# Fitting a helical minibinder to a DUF86 domain-containing protein

A surface that mixes charged side chains, hydrophobic patches and exposed backbone poses a chemical problem: a binder must cover the nonpolar parts while compensating polar groups for the water they lose. The site on this DUF86 domain-containing protein, from the Bacteroidota/Chlorobiota group, presented such a mixture to a 73-residue minibinder. All structures and binding effects described here were computed, not measured in a laboratory.

Target sequence: MTLKKRNYRIYLEDIHLSMTRIVEYVGDISFDGFKQNHLIIDAVVRNFEIIGEASKNIPEQIKEKYPEIPWKKMYSLRNLMSHEYFGVDYEMIWEIITSDLPQNIKDMSKILKAE

Starting binder: NIIIKILKAIISFLQKILKVLMRLLYILDKIDEKNPGMSKELDKMIDKVNEQIDKYQKELKEAQKELKEEEAQ

Backbone model:
């Protein structure tokens, strides 16, 4: 049975766009450059928050269909980043951006074509 | 405001726990598929910590709103 019309597609698009923006903002800077650029850090944190919040709105049936996307991890990241007064874990964020996000973007692109 | 400070401390503590749990899950993903029971337990702990963070974030937001209203008077 097909899910009732695509109101969740907007959230999939938000996730993909925000992931793409993070990679674009970071560009070719070094980790040291990243840590010292508060404008980029704030933009990256904001976009991770958008990703995590949007993931709440994805139906469980869709999350089960596409297990290659780390839905729970994205929501956990949002909760980890929701308080600027605790300091940003630069090393963890950098690792996710450089090691995980490029493949996540490719996976989201395929999902958007299929849905 | 003492209530806001307490709520921020609780959220900070929960976030530190969440960070450790997420790093442990990352390590398990790298090692082997032979630890599904441990990964399942970590997932349960992460769910509970996320629930508590959501709860206290809501209380903090309400307390901050009340403080701003009192200061505007």
């Amino acid at each position: 049975m097909t899910l009732k019309k695509r109101n969740y597609r907007i959230y999939l698009e938000d996730i993909h766009l925000s992931m793409t923006r993070i990679v674009e903002y970071v560009g070719d800077i070094s980790f040291d450059g990243f840590k010292q650029n508060h404008l980029i850090i704030d933009a990256v944190v904001r976009n991770f928050e958008i990703i995590g919040e949007a993931s709440k709105n994805i139906p469980e049936q869709i999350k089960e269909k596409y297990p290659e996307i780390p839905w729970k991890k994205m929501y956990s990241l949002r909760n980890l980043m929701s308080h600027e007064y605790f300091g940003v874990d630069y090393e963890m964020i950098w690792e996710i951006i450089t090691s995980d996000l490029p493949q996540n973007i490719k996976d989201m692109s395929k999902i958007l074509k299929a849905e | 405001n003492i209530i806001i400070k307490i709520l921020k401390a609780i959220i900070s503590f929960l976030q530190k726990i969440l960070k450790v749990l997420m790093r442990l899950l990352y390590i398990l993903d790298k090692i082997d598929e032979k630890n599904p029971g441990m990964s399942k337990e970590l997932d349960k702990m992460i769910d509970k910590v996320n629930e508590q963070i959501d709860k206290y974030q809501k209380e903090l937001k309400e307390a901050q709103k009340e403080l701003k209203e009192e200061e505007a008077q």

Initially, the binder's first helix lay against target S76, L77 and L80, the loop around Y85, and M92 and E95. Its second helix made largely polar contacts from target K72 to S82. Each round mutated the best design so far, and mutations were carried forward only where stated.

## Contacts along both helices

In round 1, following L to I at position 60 in the second helix, predicted binding was unaltered. Leucine had only grazed target Y85, and isoleucine made no lasting contact, so there was apparently little to lose.

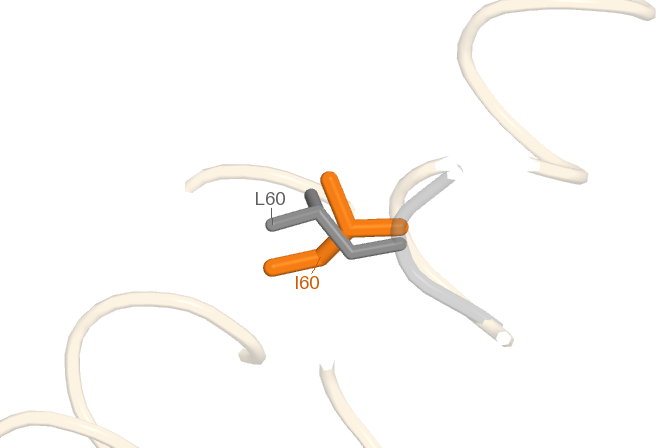
L to I at position 60, with the old binder overlaid on the new pose, the old side chain gray and the new orange; target residues, blue elsewhere, were too distant to draw. Throughout, dashed lines are the polar contacts of just the one model drawn; the discussion ignores those that don't recur across predictions.

What round 2's R to F at position 23 and Q to I at position 57 did to predicted binding was leave it as it was. The first helix lost a salt bridge to target D89 and packing against M92, and the second lost a hydrogen bond to S82. Binder Y26 also stopped packing against target E95. New contacts from binder D43 and I46 to target K72 may have compensated.

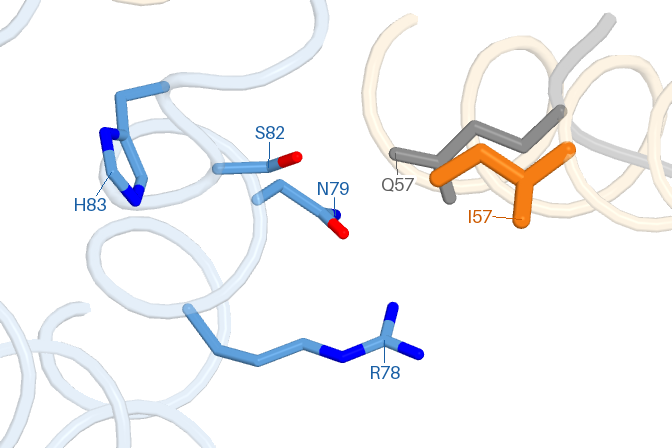
Q to I at position 57, with target R78, N79, S82 and H83.

Upon mutation of I to V at position 46 and D to S at position 54 in round 3, the complex was predicted to form as readily. Both residues tried at position 46 merely brushed the target. Serine gave up aspartate's packing against target Y75 but still hydrogen-bonded to it, perhaps preserving the more useful interaction.

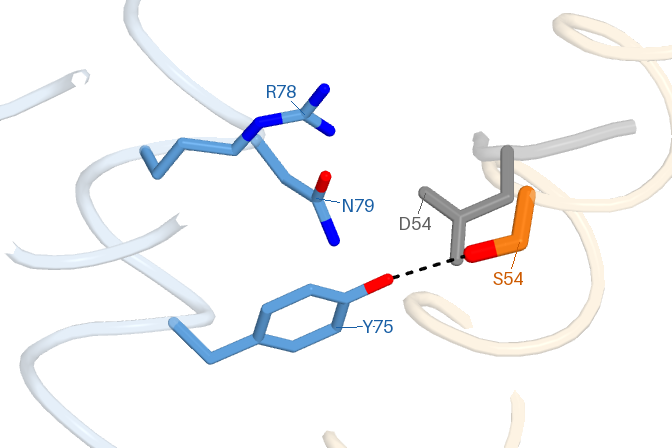
D to S at position 54, with target Y75, R78 and N79.

## The first helix and its surroundings

As a variant of the best design so far, M to I at position 22 in round 4 was an equally effective binder in the model. Isoleucine stayed against target S76 and exchanged L77 for M92, apparently an even hydrophobic trade.

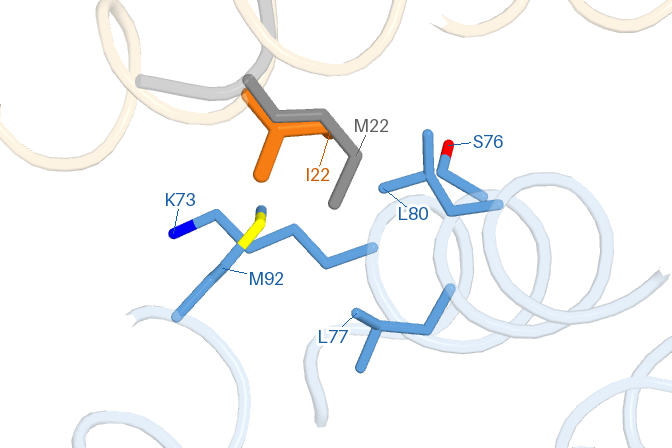
M to I at position 22, with target S76, L77 and M92.

Round 5, I to V at position 11: no change in predicted binding. The shorter side chain lost a marginal contact with target Y85. Binder Y26 gained contacts with target I96 and D100, without evident benefit.

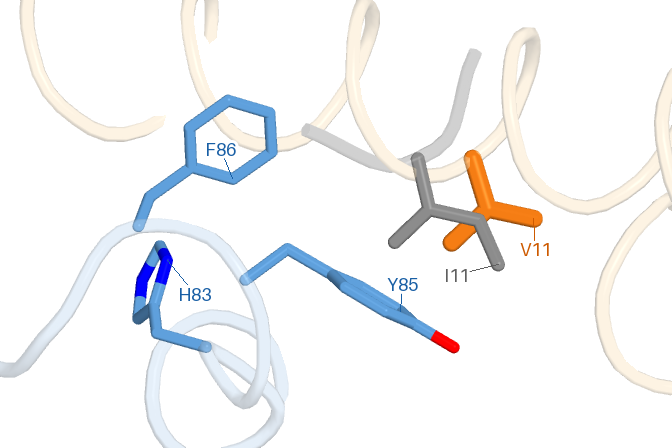
I to V at position 11, with target H83, Y85 and F86.

Following Y to K at position 26 and I to N at position 53 in round 6, predicted binding was reduced, and the binder could not be placed reliably. Tyrosine had packed against and hydrogen-bonded to target E95, while isoleucine, on the second helix, had rested on target N79. Losing either could have been responsible.

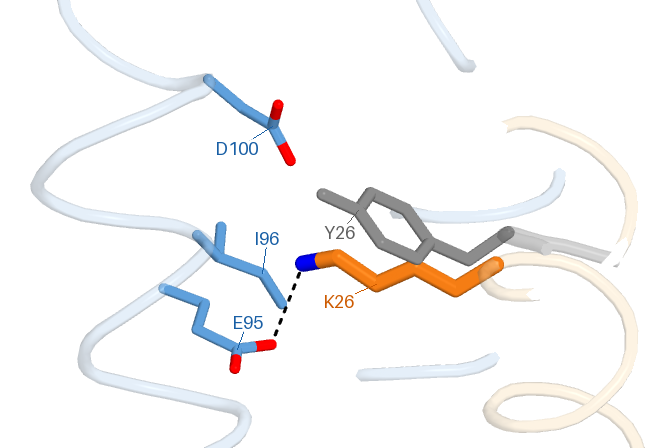
Y to K at position 26, with target E95, I96 and D100.

What K to Q at position 19 did to predicted binding in round 7 was strengthen it, and the mutation was kept. Lysine had lain against target D89 without forming a salt bridge. Glutamine retained that contact, reached target L80 and hydrogen-bonded to the backbone of G87, while binder M22 gained target M92. A neutral amide may have fitted this loop better than a long, charged side chain.

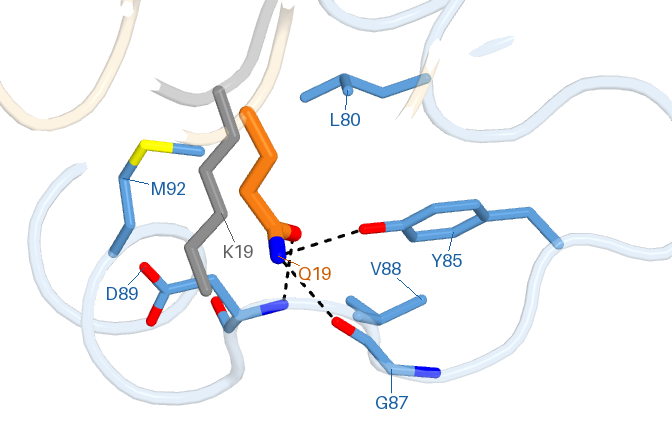
K to Q at position 19, with target L80, G87, D89 and M92.

Upon mutation of K to R at position 16 in round 8, the complex was expected to form as readily. The charge was conserved, and neither side chain engaged the target consistently.

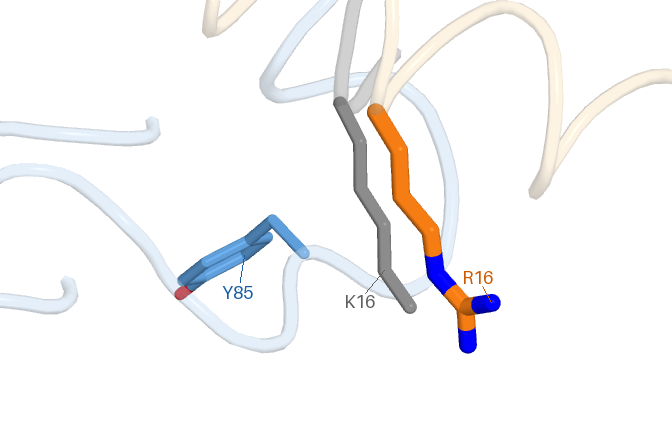
K to R at position 16, with target Y85.

As a variant of the best design so far, Q to Y at position 15 in round 9 was predicted to be a far weaker binder. Glutamine had hydrogen-bonded to the backbone of target N79 and S82, whereas tyrosine yielded no dependable model of the complex. A bulky ring probably could not reproduce the amide's close fit.

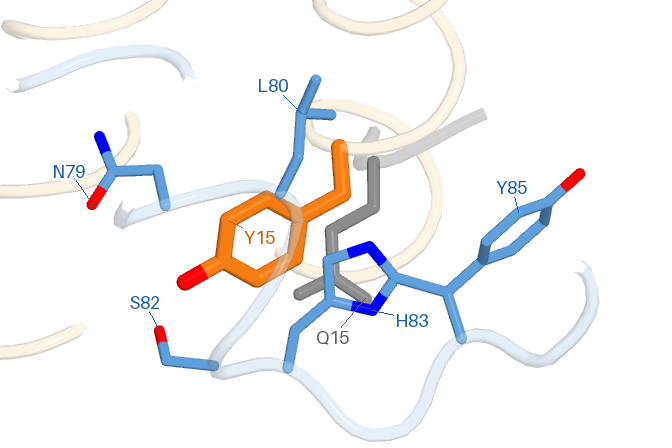
Q to Y at position 15, with target N79, L80, S82 and Y85.

Round 10, M to L at position 22 and Y to M at position 26: a better predicted binder, and both mutations were kept. Leucine retained target S76 but relinquished L77 and M92. The new methionine covered target M92 and E95, without tyrosine's hydrogen bond. Binder K8 gained a salt bridge to target E84, and binder Q19 lost its bond to G87. A flexible hydrophobic chain may have suited the M92 patch, although neither mutation was tested alone.

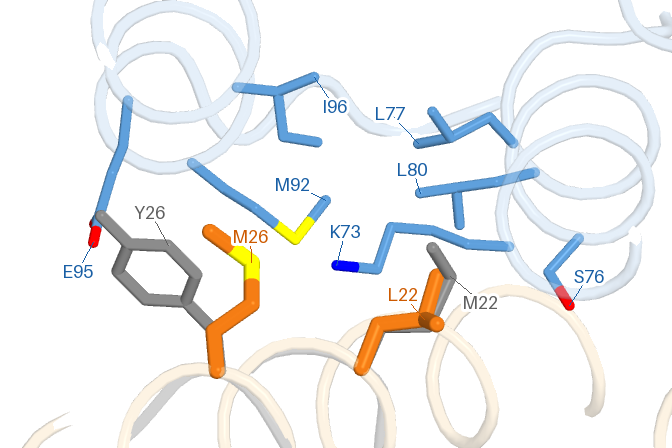
M to L at position 22 and Y to M at position 26, with target S76, L77, M92 and E95.

## The second helix and the periphery

Following K to F at position 8 and N to R at position 50 in round 11, predicted binding was greatly reduced, leaving the binder's placement uncertain. Lysine, on the first helix, had paired with target E84. Asparagine had packed against target Y75 and hydrogen-bonded to S76 and N79. Arginine may have been too large there, or repelled by target K72, but the two mutations' effects could not be separated.

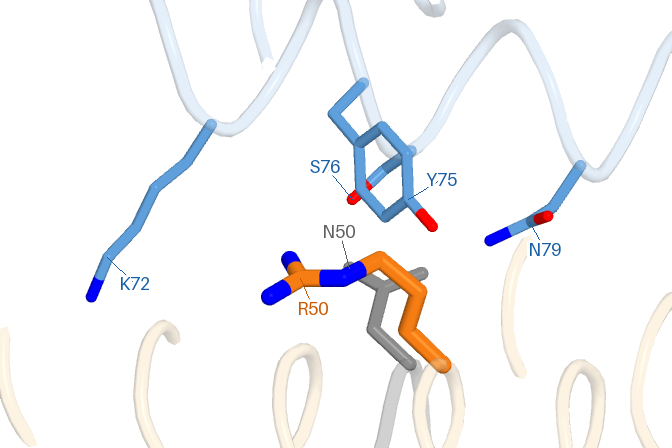
N to R at position 50, with target K72, Y75, S76 and N79.

What D to E at position 43 did to modelled binding in round 12 was leave it unchanged. Despite its longer reach, glutamate only skimmed target K72, as aspartate had.

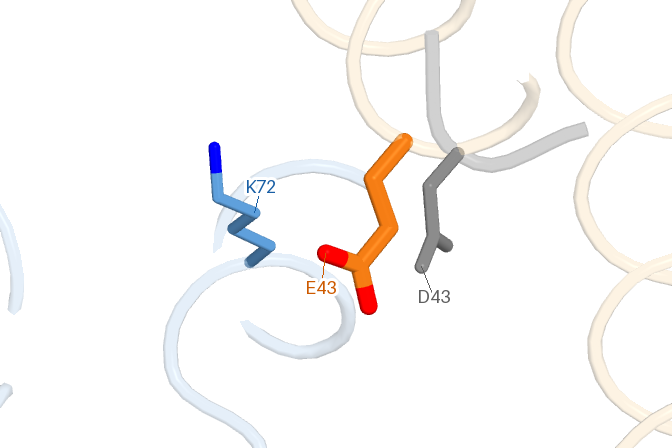
D to E at position 43, with target K72.

Upon mutation of D to F at position 54 and Q to L at position 57 in round 13, the complex was predicted to form less readily. Aspartate had hydrogen-bonded to target Y75 and N79, and glutamine to R78 and S82. Phenylalanine scarcely reached Y75, leucine kept only the packing against target H83, and binder L18 lost contact with N79. These polar target groups were probably left short of partners.

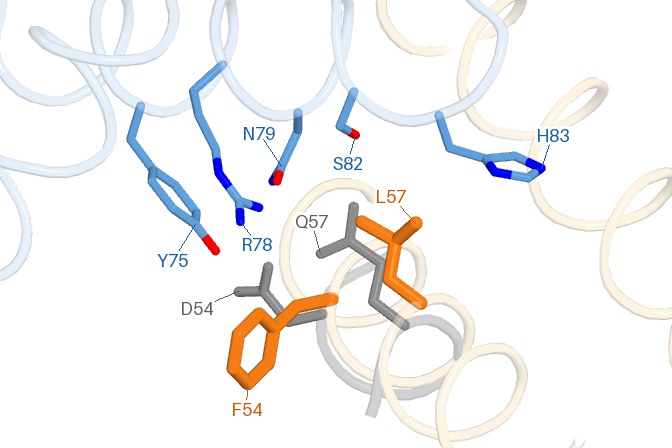
D to F at position 54 and Q to L at position 57, with target Y75, R78, N79, S82 and H83.

As a variant of the best design so far, D to N at position 32 in round 14 was computed to be equally effective. This position sat in the loop between the binder's helices and made no persistent target contact, charged or neutral.

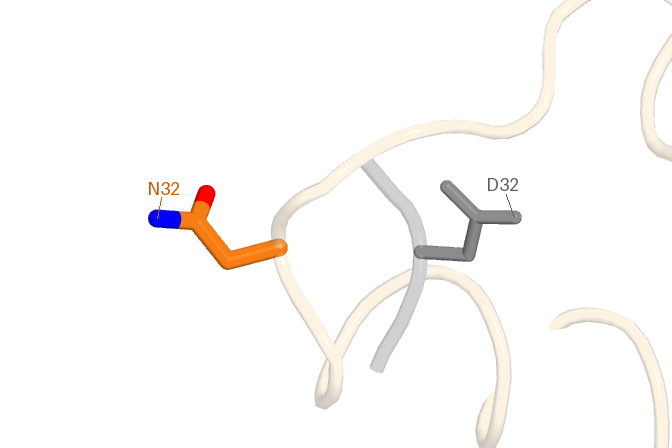
D to N at position 32, with the old binder overlaid on the new pose and no target residue near enough to draw.

Round 15, M to A at position 38: no change in expected binding. Neither residue held a contact with the target, suggesting that bulk here was dispensable for the interface.

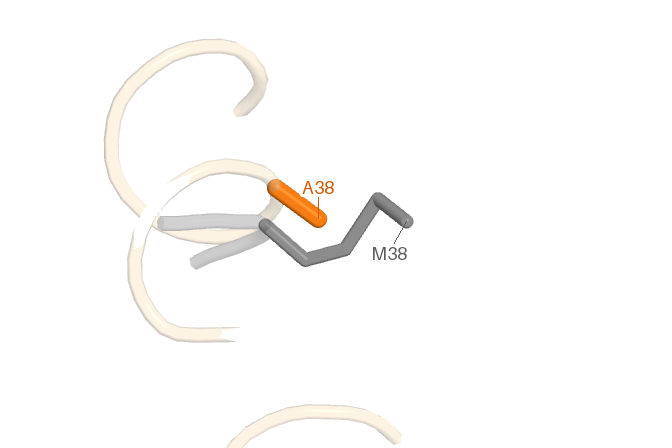
M to A at position 38, with no target residue within drawing range.

Following I to N at position 53 alone in round 16, predicted binding was reduced. Packing against target N79 dwindled, and hydrogen bonds from binder Q15, D54 and Q57 to target S82, N79 and R78, respectively, disappeared. New contacts with target H83 did not make up the difference. Isoleucine probably supported the surrounding polar network, and its loss may also have contributed in round 6.

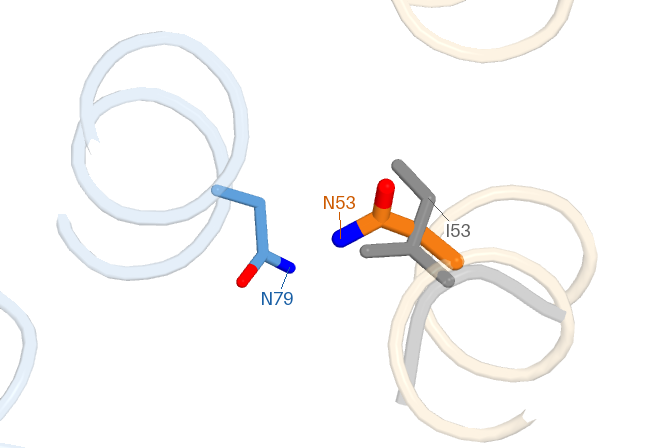
I to N at position 53, with target N79.

What D to F at position 54 alone did to predicted binding in round 17 was weaken it. The hydrogen bonds to target Y75 and N79 gave way to glancing contacts with K56 and Y75. Together with serine's tolerance in round 3, this suggested a need for a small hydrogen-bonding residue, and it could account for round 13.

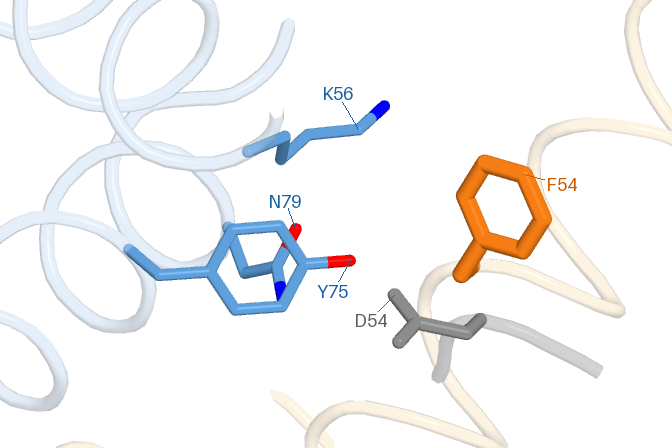
D to F at position 54, with target K56, Y75 and N79.

Upon mutation of Q to G at position 57 in round 18, the complex was predicted to form more readily, and glycine was kept. It lost the hydrogen bonds to target R78 and S82 and most contact with H83, while binder K8 lost its salt bridge. However, binder I11 and K16 now packed against target H83 and Y85, respectively, and binder Q19 regained its bond to the G87 backbone. Removing the side chain may have let the first helix settle against the loop, although the contacts did not fully explain a gain from glycine, which usually destabilizes helices.

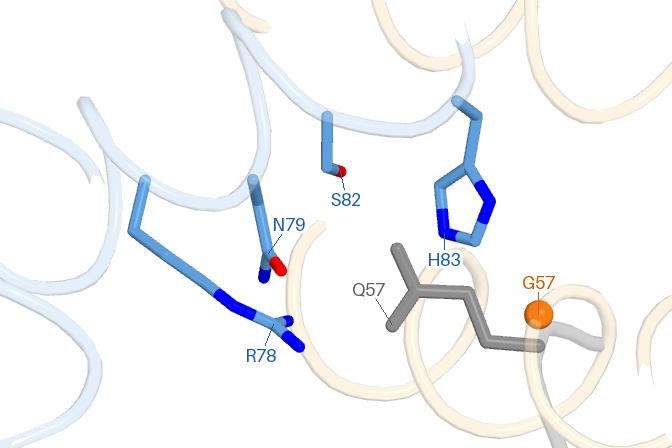
Q to G at position 57, with target R78, N79, S82 and H83.

As a variant of the best design so far, D to E at both positions 29 and 43 in round 19 was an equally effective predicted binder. On the first helix, E29 formed a salt bridge to target K73 where aspartate had made no stable contact, while E43 lost the faint contact with target K72. The cost of shedding water may have offset the new ion pair.

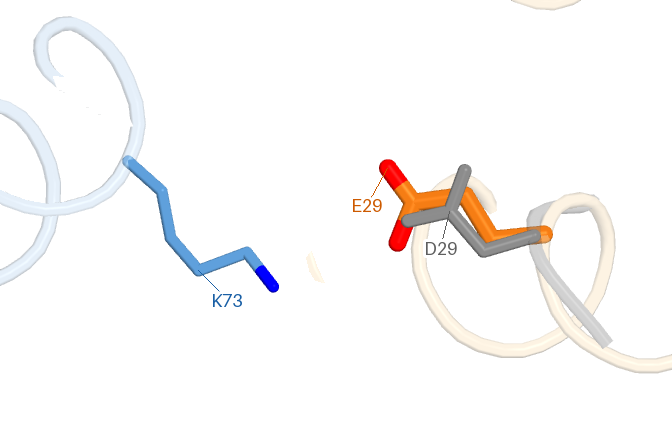
D to E at position 29, with target K73.

## The whole interface

The best design came from round 18 and was predicted to bind far better than the start, with a confidently modelled interface. It carried K to Q at position 19, M to L at position 22, Y to M at position 26 and Q to G at position 57.

Final binder: NIIIKILKAIISFLQKILQVLLRLLMILDKIDEKNPGMSKELDKMIDKVNEQIDKYGKELKEAQKELKEEEAQ

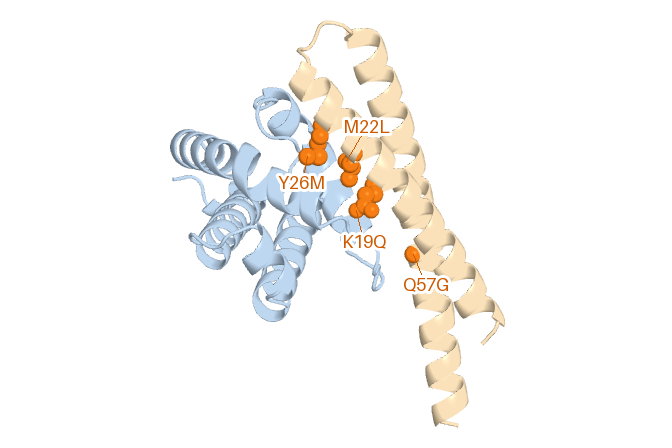
The final complex, with the target pale blue, the binder pale orange and side chains that differ from the start as orange spheres.

On the binder's first helix, the predictions favored glutamines at positions 15 and 19, hydrogen-bonding to the target backbone between N79 and D89. Hydrophobic residues at 18, 22 and 26 covered target S76, L80, M92 and I96, flanked by salt bridges from binder R23, K30 and D47 to target D89, E95 and K72, respectively. On the second helix, the predictions favored retaining a compact amide at 50, a hydrophobic residue at 53 and a small polar residue at 54 around target Y75 and N79, with glycine at 57.

They disfavored tyrosine at 15, asparagine at 53, phenylalanine at 54, and the combination of phenylalanine at 8 with arginine at 50. Conservative mutations at the periphery offered no predicted gain.